# Changing a nanobody against a Burkholderiaceae metallo-endopeptidase

The target is a lysine-specific metallo-endopeptidase domain-containing protein from Burkholderiaceae.

Target sequence: MGNQTTVAETTTNTIAGSQHFADVDLRPICENMTNPEFRAVFAKAQAKAIEKLDARVVSLQRWSQYEKDRVFKWFGRADEATRMHLLTGLTKVVKVVRSFNENNVVRTGSAADLATGCTPNPVGTDGEAAHVCAPDTATHTIAISARFCTMRPWTANADSHVSTIIHEATHFHDTMSSTDDQYTITRFLPEWGRSHPVLAINNADSIAGYVVDGD

Starting nanobody, numbered sequentially along its chain: QVQLQESGGGLVQAGSSLRLACAATGSISSIQQMGWYRQAPGKQRGMVAIILSTGGTLYADSVKGRFTISRDNAKNTVYLQMNSLKPEDTATYYCHAILRDERRYSRPGGHYWGQGTQVTVSS

Folding the sequences together gives this model.
């Protein structure tokens, strides 16, 4: 992996005569685009995620019959406890999504990803679009995997960059501590949620699906 | 490995209260959800109450207003305060937990069950 290049040679003020070399990870986050192209793709999806999250928070505050029906569609319950769980959780999620930037949106397996303290999953469990280390409430680092790089940017009814960003942000301990009981946003996920309200209430893709769903 | 141990069950008269406790031991820093389920003879096991790691709670309609779930994070113990008990509440009560290995980028939660504690409410 010959992707590192020395980008600076300086004498530090802490050791006379020493040279300090900054190692830059030149490996692209996505193999099919440059890092500047990835940053533009991510920023667009991030902006859309914030738009959808903000709208959902407002609708949960208003709590009209329309929003009760939408919450029931996805979670099989539309009581006050469910409303407050989603409202408080998504308010925290949007704050984290706003904080994503070039420092905490990284490549899976990079030094920054590993510094969060989680261990890579065993070989042969790949296929994820992204991951986070749920206890990482200090940096909120999201690590991008190959599937994200070929995924569609946006849709209201399937997995996308937008729903992936929301999904991962729900996992942090200081947002929703969500689980992964049922994967993949499809037209059948709401039916699963109505049949499993205890699991759906904190299932990451059910929450992301609810947020991105059409109005 | 997580082990769940229930206590507090017993035989009581209708209108009485009981407090169930479920202590989690082992790798408990990764508990994402705890709760209580119950199963009466001839019936399917059903949710009674759950508490999320964020503090949110959900209850079965049949126990709302009478039962309260709570968690002592320092002791990794979940409680079910059961007030105004009815004969219909007679069941084996099982503690349940969903765990994640926080040392891994794990998404799937592991499900763990206690052995159960009997609650019998006589009229």
């Amino acid at each position: 992996m010959g992707n590192q290049t020395t980008v600076a040679e300086t004498t530090t003020n802490t050791i006379a005569g020493s040279q300090h070399f900054a190692d830059v990870d030149l490996r692209p986050i996505c193999e099919n685009m440059t890092n500047p192209e990835f940053r533009a793709v991510f920023a667009k999806a991030q902006a859309k995620a914030i738009e959808k999250l903000d709208a959902r928070v407002v609708s949960l505050q208003r709590w009209s019959q329309y929003e009760k029906d939408r919450v029931f569609k996805w979670f099989g319950r539309a009581d006050e406890a469910t409303r407050m769980h989603l409202l408080t959780g998504l308010t925290k999620v949007v704050k984290v999504v706003r904080s994503f930037n070039e420092n905490n949106v990284v490549r899976t397996g990079s030094a920054a990803d590993l510094a969060t303290g989680c261990t890579p999953n065993p070989v042969g469990t790949d296929g994820e679009a992204a991951h986070v280390c749920a206890p990482d409430t200090a940096t909120h680092t999201i690590a991008i995997s190959a599937r994200f790089c070929t995924m569609r940017p946006w849709t209201a009814n399937a997995d996308s960059h937008v729903s992936t960003i929301i999904h991962e942000a729900t996992h942090f301990h200081d947002t929703m501590s969500s689980t992964d009981d049922q994967y993949t946003i499809t037209r059948f996920l709401p039916e699963w949620g109505r049949s499993h309200p205890v699991l759906a209430i904190n299932n990451a893709d059910s929450i992301a699906g609810y947020v991105v769903d059409g109005d | 490995q997580v082990q769940l141990q229930e206590s507090g069950g017993g035989l009581v008269q209708a209108g009485s209260s009981l407090r169930l406790a479920c202590a989690a031991t082992g790798s408990i820093s990764s508990i994402q959800q705890m709760g209580w389920y119950r199963q009466a003879p001839g019936k399917q096991r059903g949710m009674v109450a759950i508490i999320l790691s964020t503090g949110g709670t959900l209850y079965a309609d049949s126990v709302k207003g009478r039962f309260t779930i709570s968690r002592d994070n320092a002791k990794n113990t979940v409680y079910l305060q059961m007030n105004s008990l009815k004969p219909e509440d007679t069941a084996t009560y099982y503690c349940h937990a969903i765990l994640r290995d926080e040392r891994r980028y794990s998404r799937p939660g592991g499900h763990y069950w206690g052995q159960g504690t009997q609650v019998t409410v006589s009229s």

All structures and effects on binding described here are computer predictions, not measurements.

## Ile98Ala + Tyr105Ile + Ser106Thr

How do three CDR3 changes compare with the starting nanobody, our baseline? They are predicted to be severely damaging, leaving no reliable pose. Binder Ile98 and Ser106 only graze the target, whereas Tyr105 hydrogen-bonds to target Asp113 and lies against Cys118 to Pro120 and His131 to Cys133. Losing that ring is the likeliest cause, though it is not tested alone.

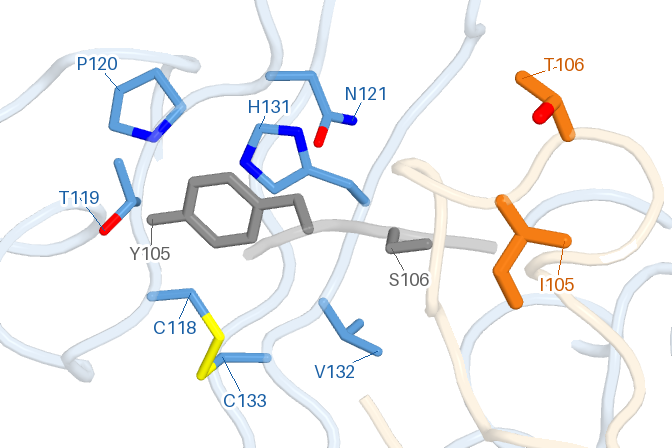
Tyr105Ile + Ser106Thr overlaid on the baseline pose near Cys118, Pro120 and His131, with old side chains gray, new ones orange and target residues blue. These views use one predicted model apiece and draw its polar contacts as dashes; some don't hold up in repeat predictions, and the text doesn't count them.

## Gly56Phe

What happens when a CDR2 glycine becomes phenylalanine? The change is predicted to be strongly advantageous and becomes the baseline. Glycine makes no lasting contact, but the ring packs against target Ala81, Thr82, His85 and Ile201. Binder Leu52 gives up His85 and Leu58 gives up Ile201, so phenylalanine probably covers this largely nonpolar patch better than they do.

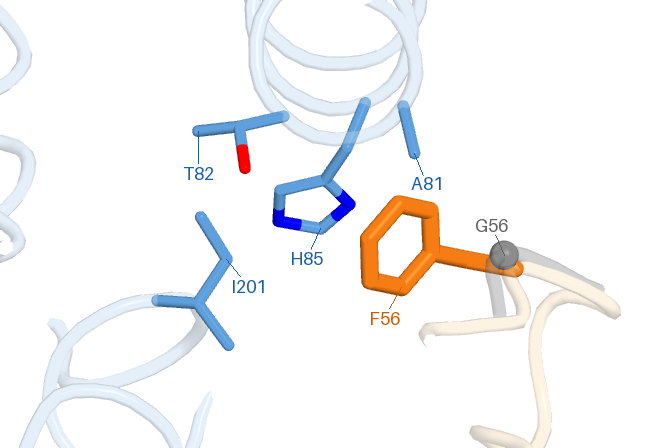
Gly56Phe beside target Ala81, Thr82, His85 and Ile201.

## Leu52Asn

Does asparagine suit position 52 in CDR2? It is predicted to be damaging. The baseline's leucine rests on target Asn202, while asparagine only brushes that residue and His85. Lost nonpolar packing may explain the result.

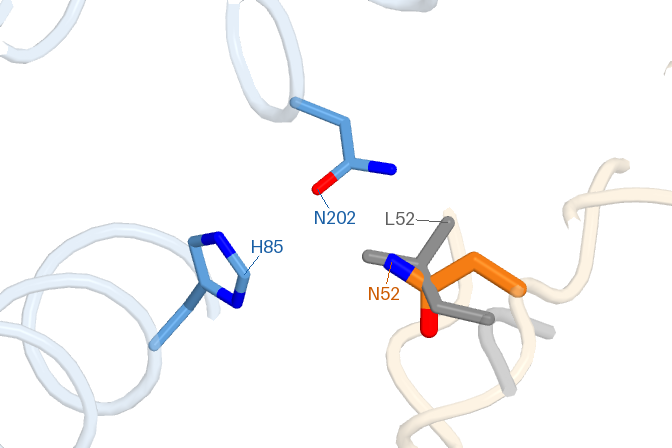
Leu52Asn near target His85 and Asn202.

## Gln33Ser + Arg104Asp

What follows from shortening a CDR1 side chain and reversing a CDR3 charge? The pair is predicted to be damaging. Neither original residue touches the target much, but the pose shifts. Despite new contacts elsewhere, binder Glu102 loses target His173, and Arg100 loses its hydrogen bond to the target's Ser178 backbone. The cost may therefore be indirect.

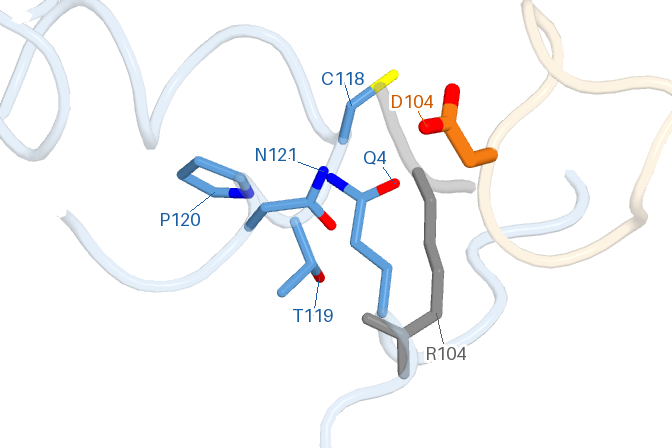
Arg104Asp with target Cys118, Thr119, Pro120 and Asn121.

## Leu52Gln

How does glutamine fare at position 52? This mutant is also predicted to be damaging. It keeps leucine's packing on target Asn202, so the contacts offer no clear explanation. With both amides falling short, the site seems to prefer a hydrophobic side chain.

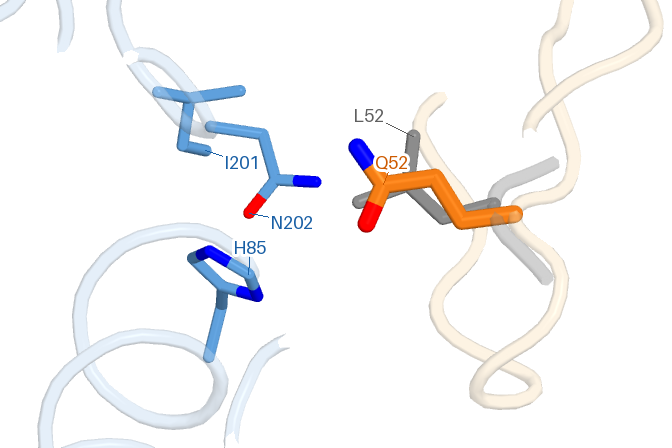
Leu52Gln near target His85, Ile201 and Asn202.

## Phe56Glu + Tyr59Trp + Pro108Asn

What do two CDR2 changes and one in CDR3 do together? The combination is predicted to be severely damaging, with no dependable pose. In the baseline, binder Tyr59 makes a backbone hydrogen bond to target Arg77, and Pro108 rests on target Tyr183. Putting a charge on the nonpolar patch under Phe56 is a plausible cause, but all three changes remain suspects.

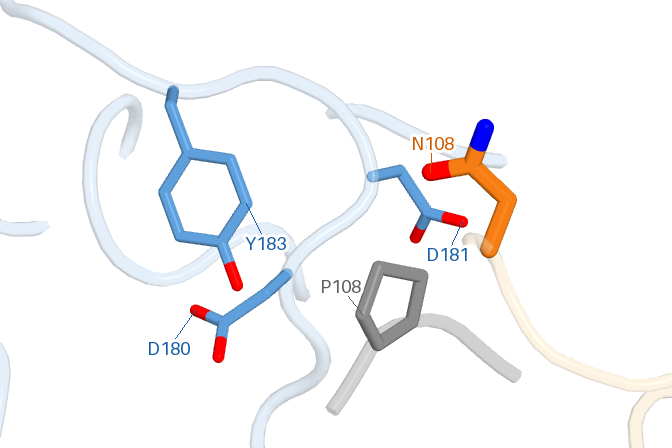
Pro108Asn overlaid on the baseline pose near target Asp180, Asp181 and Tyr183.

## Tyr105His

Can histidine stand in for the CDR3 tyrosine? The swap is predicted to be tolerated, about level with the baseline, which stays. Histidine loses the hydrogen bond to target Asp113 but still packs on Cys118, Pro120 and His131, and bonds to Asn121 and the Val132 backbone. A flat ring with polar atoms may matter more than the hydroxyl itself.

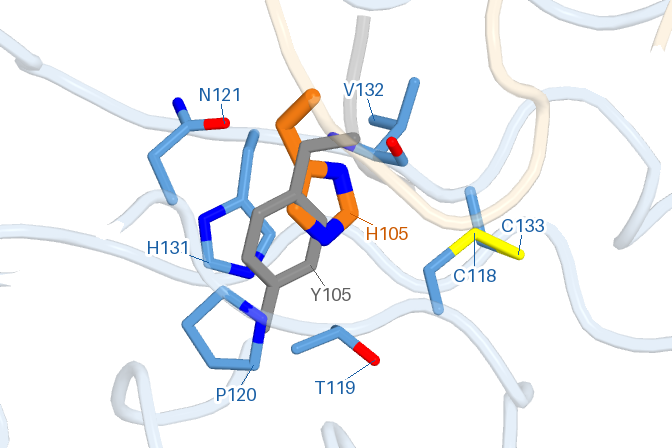
Tyr105His among target Cys118, Pro120, Asn121, His131 and Val132.

## Phe56Leu + Tyr59Glu + Ile98Ser

How does this trio across CDR2 and CDR3 perform? It is predicted to be severely damaging, and no trustworthy pose emerges. It alters the ring lying on target Ala81 and His85, adds a charge near target Arg77, and makes polar a residue that skims target Leu199. This mutant alone cannot show which matters.

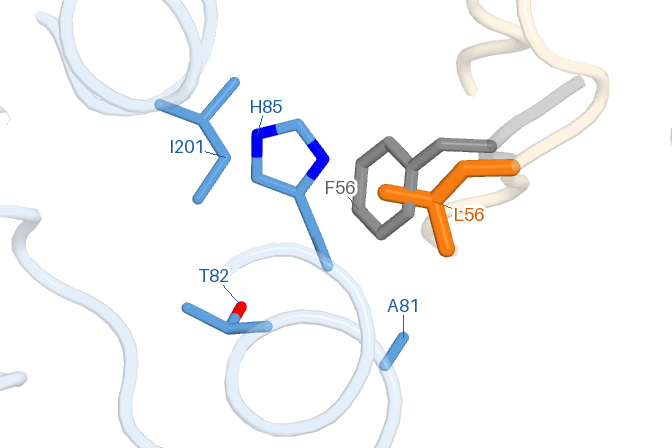
Phe56Leu with target Ala81, Thr82, His85 and Ile201.

## Tyr59Lys

Is lysine acceptable at position 59 in CDR2? It is predicted to be tolerated, without displacing the baseline. The backbone hydrogen bond to target Arg77 fades to a light touch, suggesting that neither this bond nor the tyrosine ring is essential.

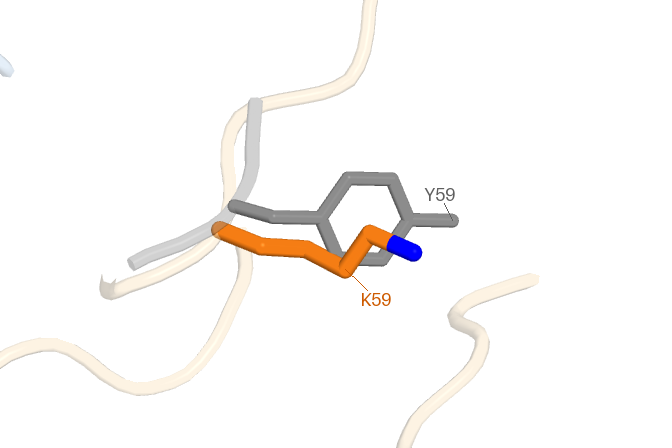
Tyr59Lys, with no target residue near enough to draw.

## Ser30Phe + Glu102Asp + Arg107Asn

What comes of adding a CDR1 ring while shortening two CDR3 side chains? The mutant is predicted to be advantageous, and all three changes enter the baseline. Binder Phe30 packs on target His173, where serine has no stable contact, and Asp102 keeps glutamate's hydrogen bond to that histidine. Asn107 gives up arginine's bond to target Asn121 and skims Thr179 and Asp180. Fuller coverage of His173 is a reasonable explanation, but no change earns individual credit.

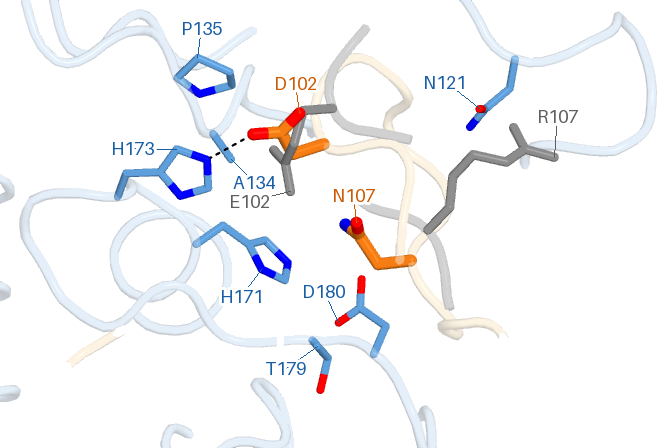
Glu102Asp + Arg107Asn near target Asn121, His173, Thr179 and Asp180.

## Ile50Lys + Asn107Leu

What if CDR2 gains a charge and CDR3 a leucine? Together they are predicted to be damaging. Lys50 still packs on target Val198 and Leu107 reaches target Asn121, but binder Asp102 loses its hydrogen bond to target His173. That loss, or a charge beside hydrophobic valine, could be responsible.

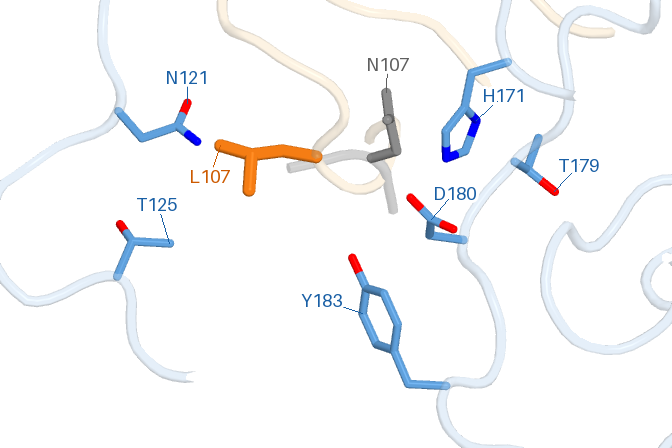
Asn107Leu near target Asn121, Thr179 and Asp180.

## Ile50Glu + Leu52His + Asn107His

How does an acid at position 50 fare alongside two histidines? This set is predicted to be damaging. His52 adds a hydrogen bond to target Asn202, Glu50 stays on target Val198, and His107 makes only glancing contacts. Binder Thr54 loses target Met176. The result fits a preference for nonpolar residues at 50 and 52, without proving it.

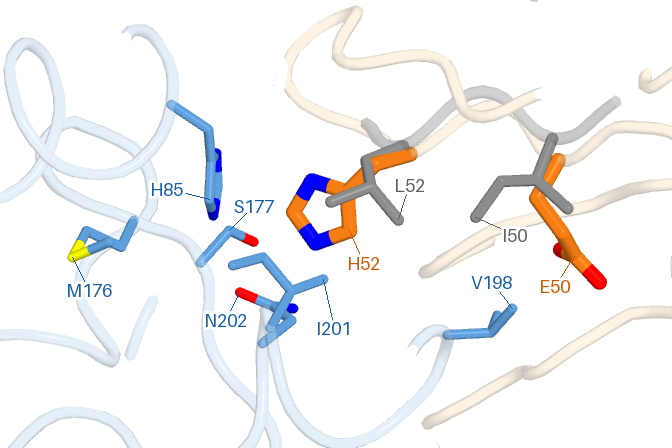
Ile50Glu + Leu52His near target Ser177, Val198 and Asn202.

## Thr54Asn + Tyr105Val + Asn107Tyr

What happens when CDR3's tyrosine moves two places along and CDR2 gains an asparagine? The outcome is predicted to be damaging. Tyr107 hydrogen-bonds to target Val132, Ala134 and Asp180, and Asn54 trades packing on target Met176 for a bond to His85. Val105, however, loses target Asp113, Thr119, Asn121 and Cys133. The new bonds apparently cannot offset the lost packing.

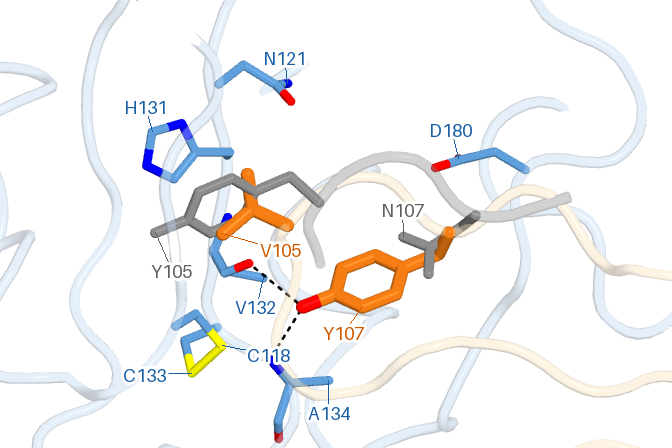
Tyr105Val + Asn107Tyr among target Cys118, His131, Val132, Ala134 and Asp180.

## Ser53Thr + Arg100His + Arg103Pro

Can two CDR3 arginines be replaced along with a CDR2 serine? Doing so is predicted to be damaging. Thr53, like serine, just grazes target Ser177. His100 loses target Thr179, and Pro103 keeps the backbone bond to target Thr119 but leaves Cys118. Binder Asp102, between them, lets go of target His173, perhaps because the loop is reshaped.

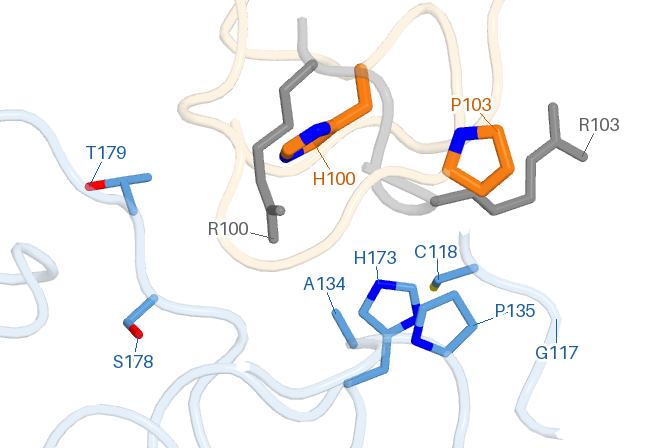
Arg100His + Arg103Pro near target Cys118, His173 and Thr179.

## Phe56Leu

What does leucine at position 56 do alone? It is predicted to be tolerated, and the baseline keeps phenylalanine. Leucine still covers target Ala81 and His85, though not Thr82 or Ile201, so hydrophobic bulk seems sufficient. The earlier failure containing Phe56Leu, on an older baseline, thus probably involves Tyr59Glu or Ile98Ser.

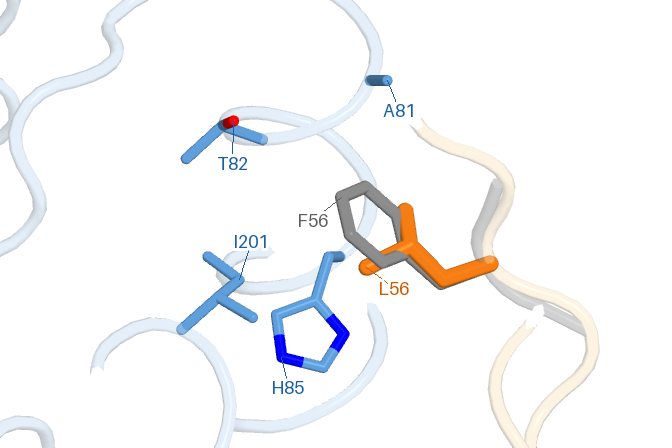
Phe56Leu beside target Ala81, Thr82, His85 and Ile201.

## Thr54His + Tyr59Leu + Arg104Pro

How do two CDR2 changes combine with a CDR3 proline? They are predicted to be severely damaging. Each position keeps its contacts, and His54 adds a hydrogen bond to target Ser177. Elsewhere, binder Gln32 loses its bond to the Ser177 backbone, Asp102 its bond to target His173, and Arg100 its packing on target Thr179. Proline may distort the loop, but the contacts do not fully explain so large a drop.

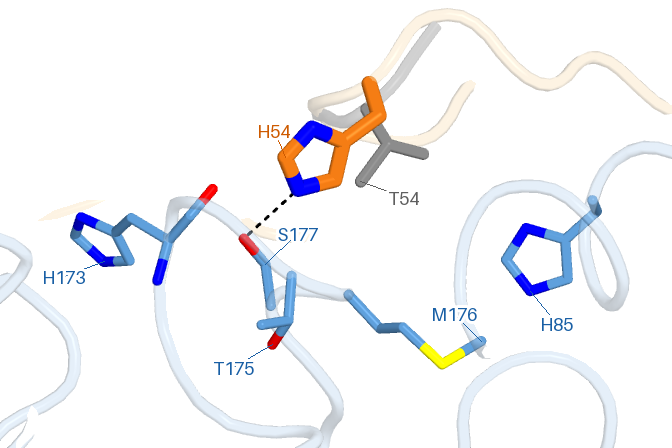
Thr54His near target His85, Met176 and Ser177.

## Gln32Asn + Pro108Lys

What about a shorter CDR1 amide paired with a CDR3 lysine? The pair is predicted to be advantageous and joins the baseline. Asn32 preserves glutamine's hydrogen bond to the target's Ser177 backbone and its packing on Thr179. Lys108 lies against target Tyr183, where the baseline's proline only brushes Asp180. Binder Tyr105 gains contacts with target Asp113, and Asn107 with target His171. Removing proline may let CDR3 settle better, although the two changes are not tested separately.

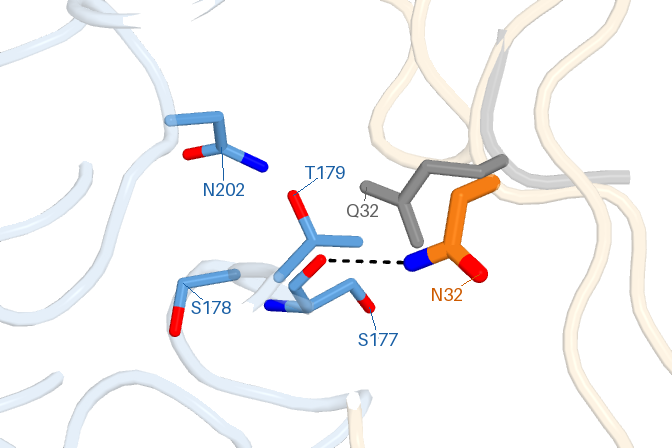
Gln32Asn beside target Ser177, Ser178 and Thr179.

## Asn32Gln + Phe56Tyr

What results from restoring glutamine and adding a hydroxyl to the CDR2 ring? The mutant is predicted to be damaging. Gln32 matches asparagine's contacts, and Tyr56 keeps its packing while bonding to target Thr82. However, binder Tyr59 loses its bond to target Arg77, and Tyr105 loses some contacts with target Asp113. Similar losses are tolerated in other mutants, so the cause is unclear.

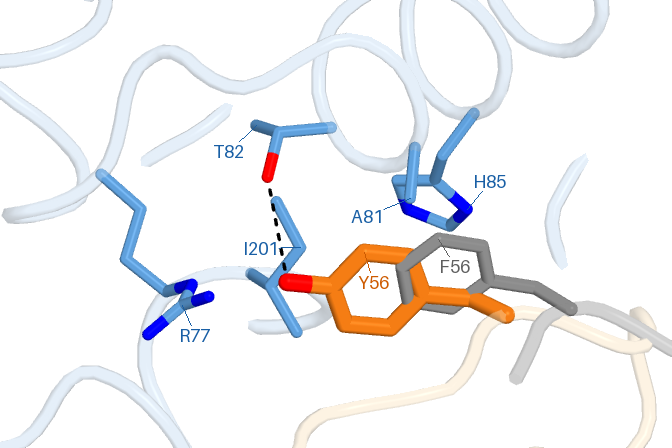
Phe56Tyr with target Ala81, Thr82, His85 and Ile201.

## What the predictions favor

The best design carries Ser30Phe + Gln32Asn + Gly56Phe + Glu102Asp + Arg107Asn + Pro108Lys. It is predicted to be strongly advantageous over the starting nanobody, with a confidently modelled interface.

Final sequence: QVQLQESGGGLVQAGSSLRLACAATGSISFINQMGWYRQAPGKQRGMVAIILSTGFTLYADSVKGRFTISRDNAKNTVYLQMNSLKPEDTATYYCHAILRDDRRYSNKGGHYWGQGTQVTVSS

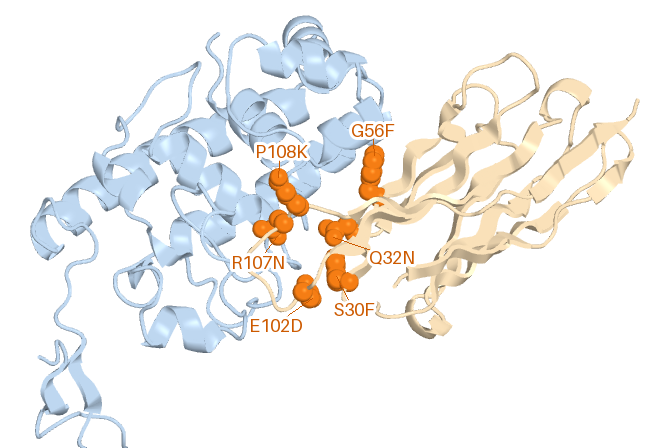
The final complex, with the target pale blue, the binder pale orange and side chains that differ from the start as orange spheres.

On the target's helices, the predictions favor hydrophobic side chains. The clearest case is phenylalanine or leucine at binder position 56, over target Ala81 and His85. Leu52 is preferred against target Asn202 and, less certainly, Ile50 against target Val198.

Among the target's loops, they favor rings and well-placed polar groups. Binder position 105 suits tyrosine or histidine, packed against target Cys118, Pro120 and His131. The best design also holds target His173 with Phe30 and Asp102, Ser177 with Asn32, His171 and Asp180 with Asn107, and Tyr183 with Lys108, though these changes are supported only in groups.

The predictions argue against amides at binder position 52. On evidence from combined changes, they also disfavor charges at 50 or 56, branched aliphatic residues at 105, prolines at 103 or 104, and changes that pull residue 102 away from target His173. An extra hydrogen bond alone is a poor reason to keep a change, since several mutants gain one and are still predicted to be damaging.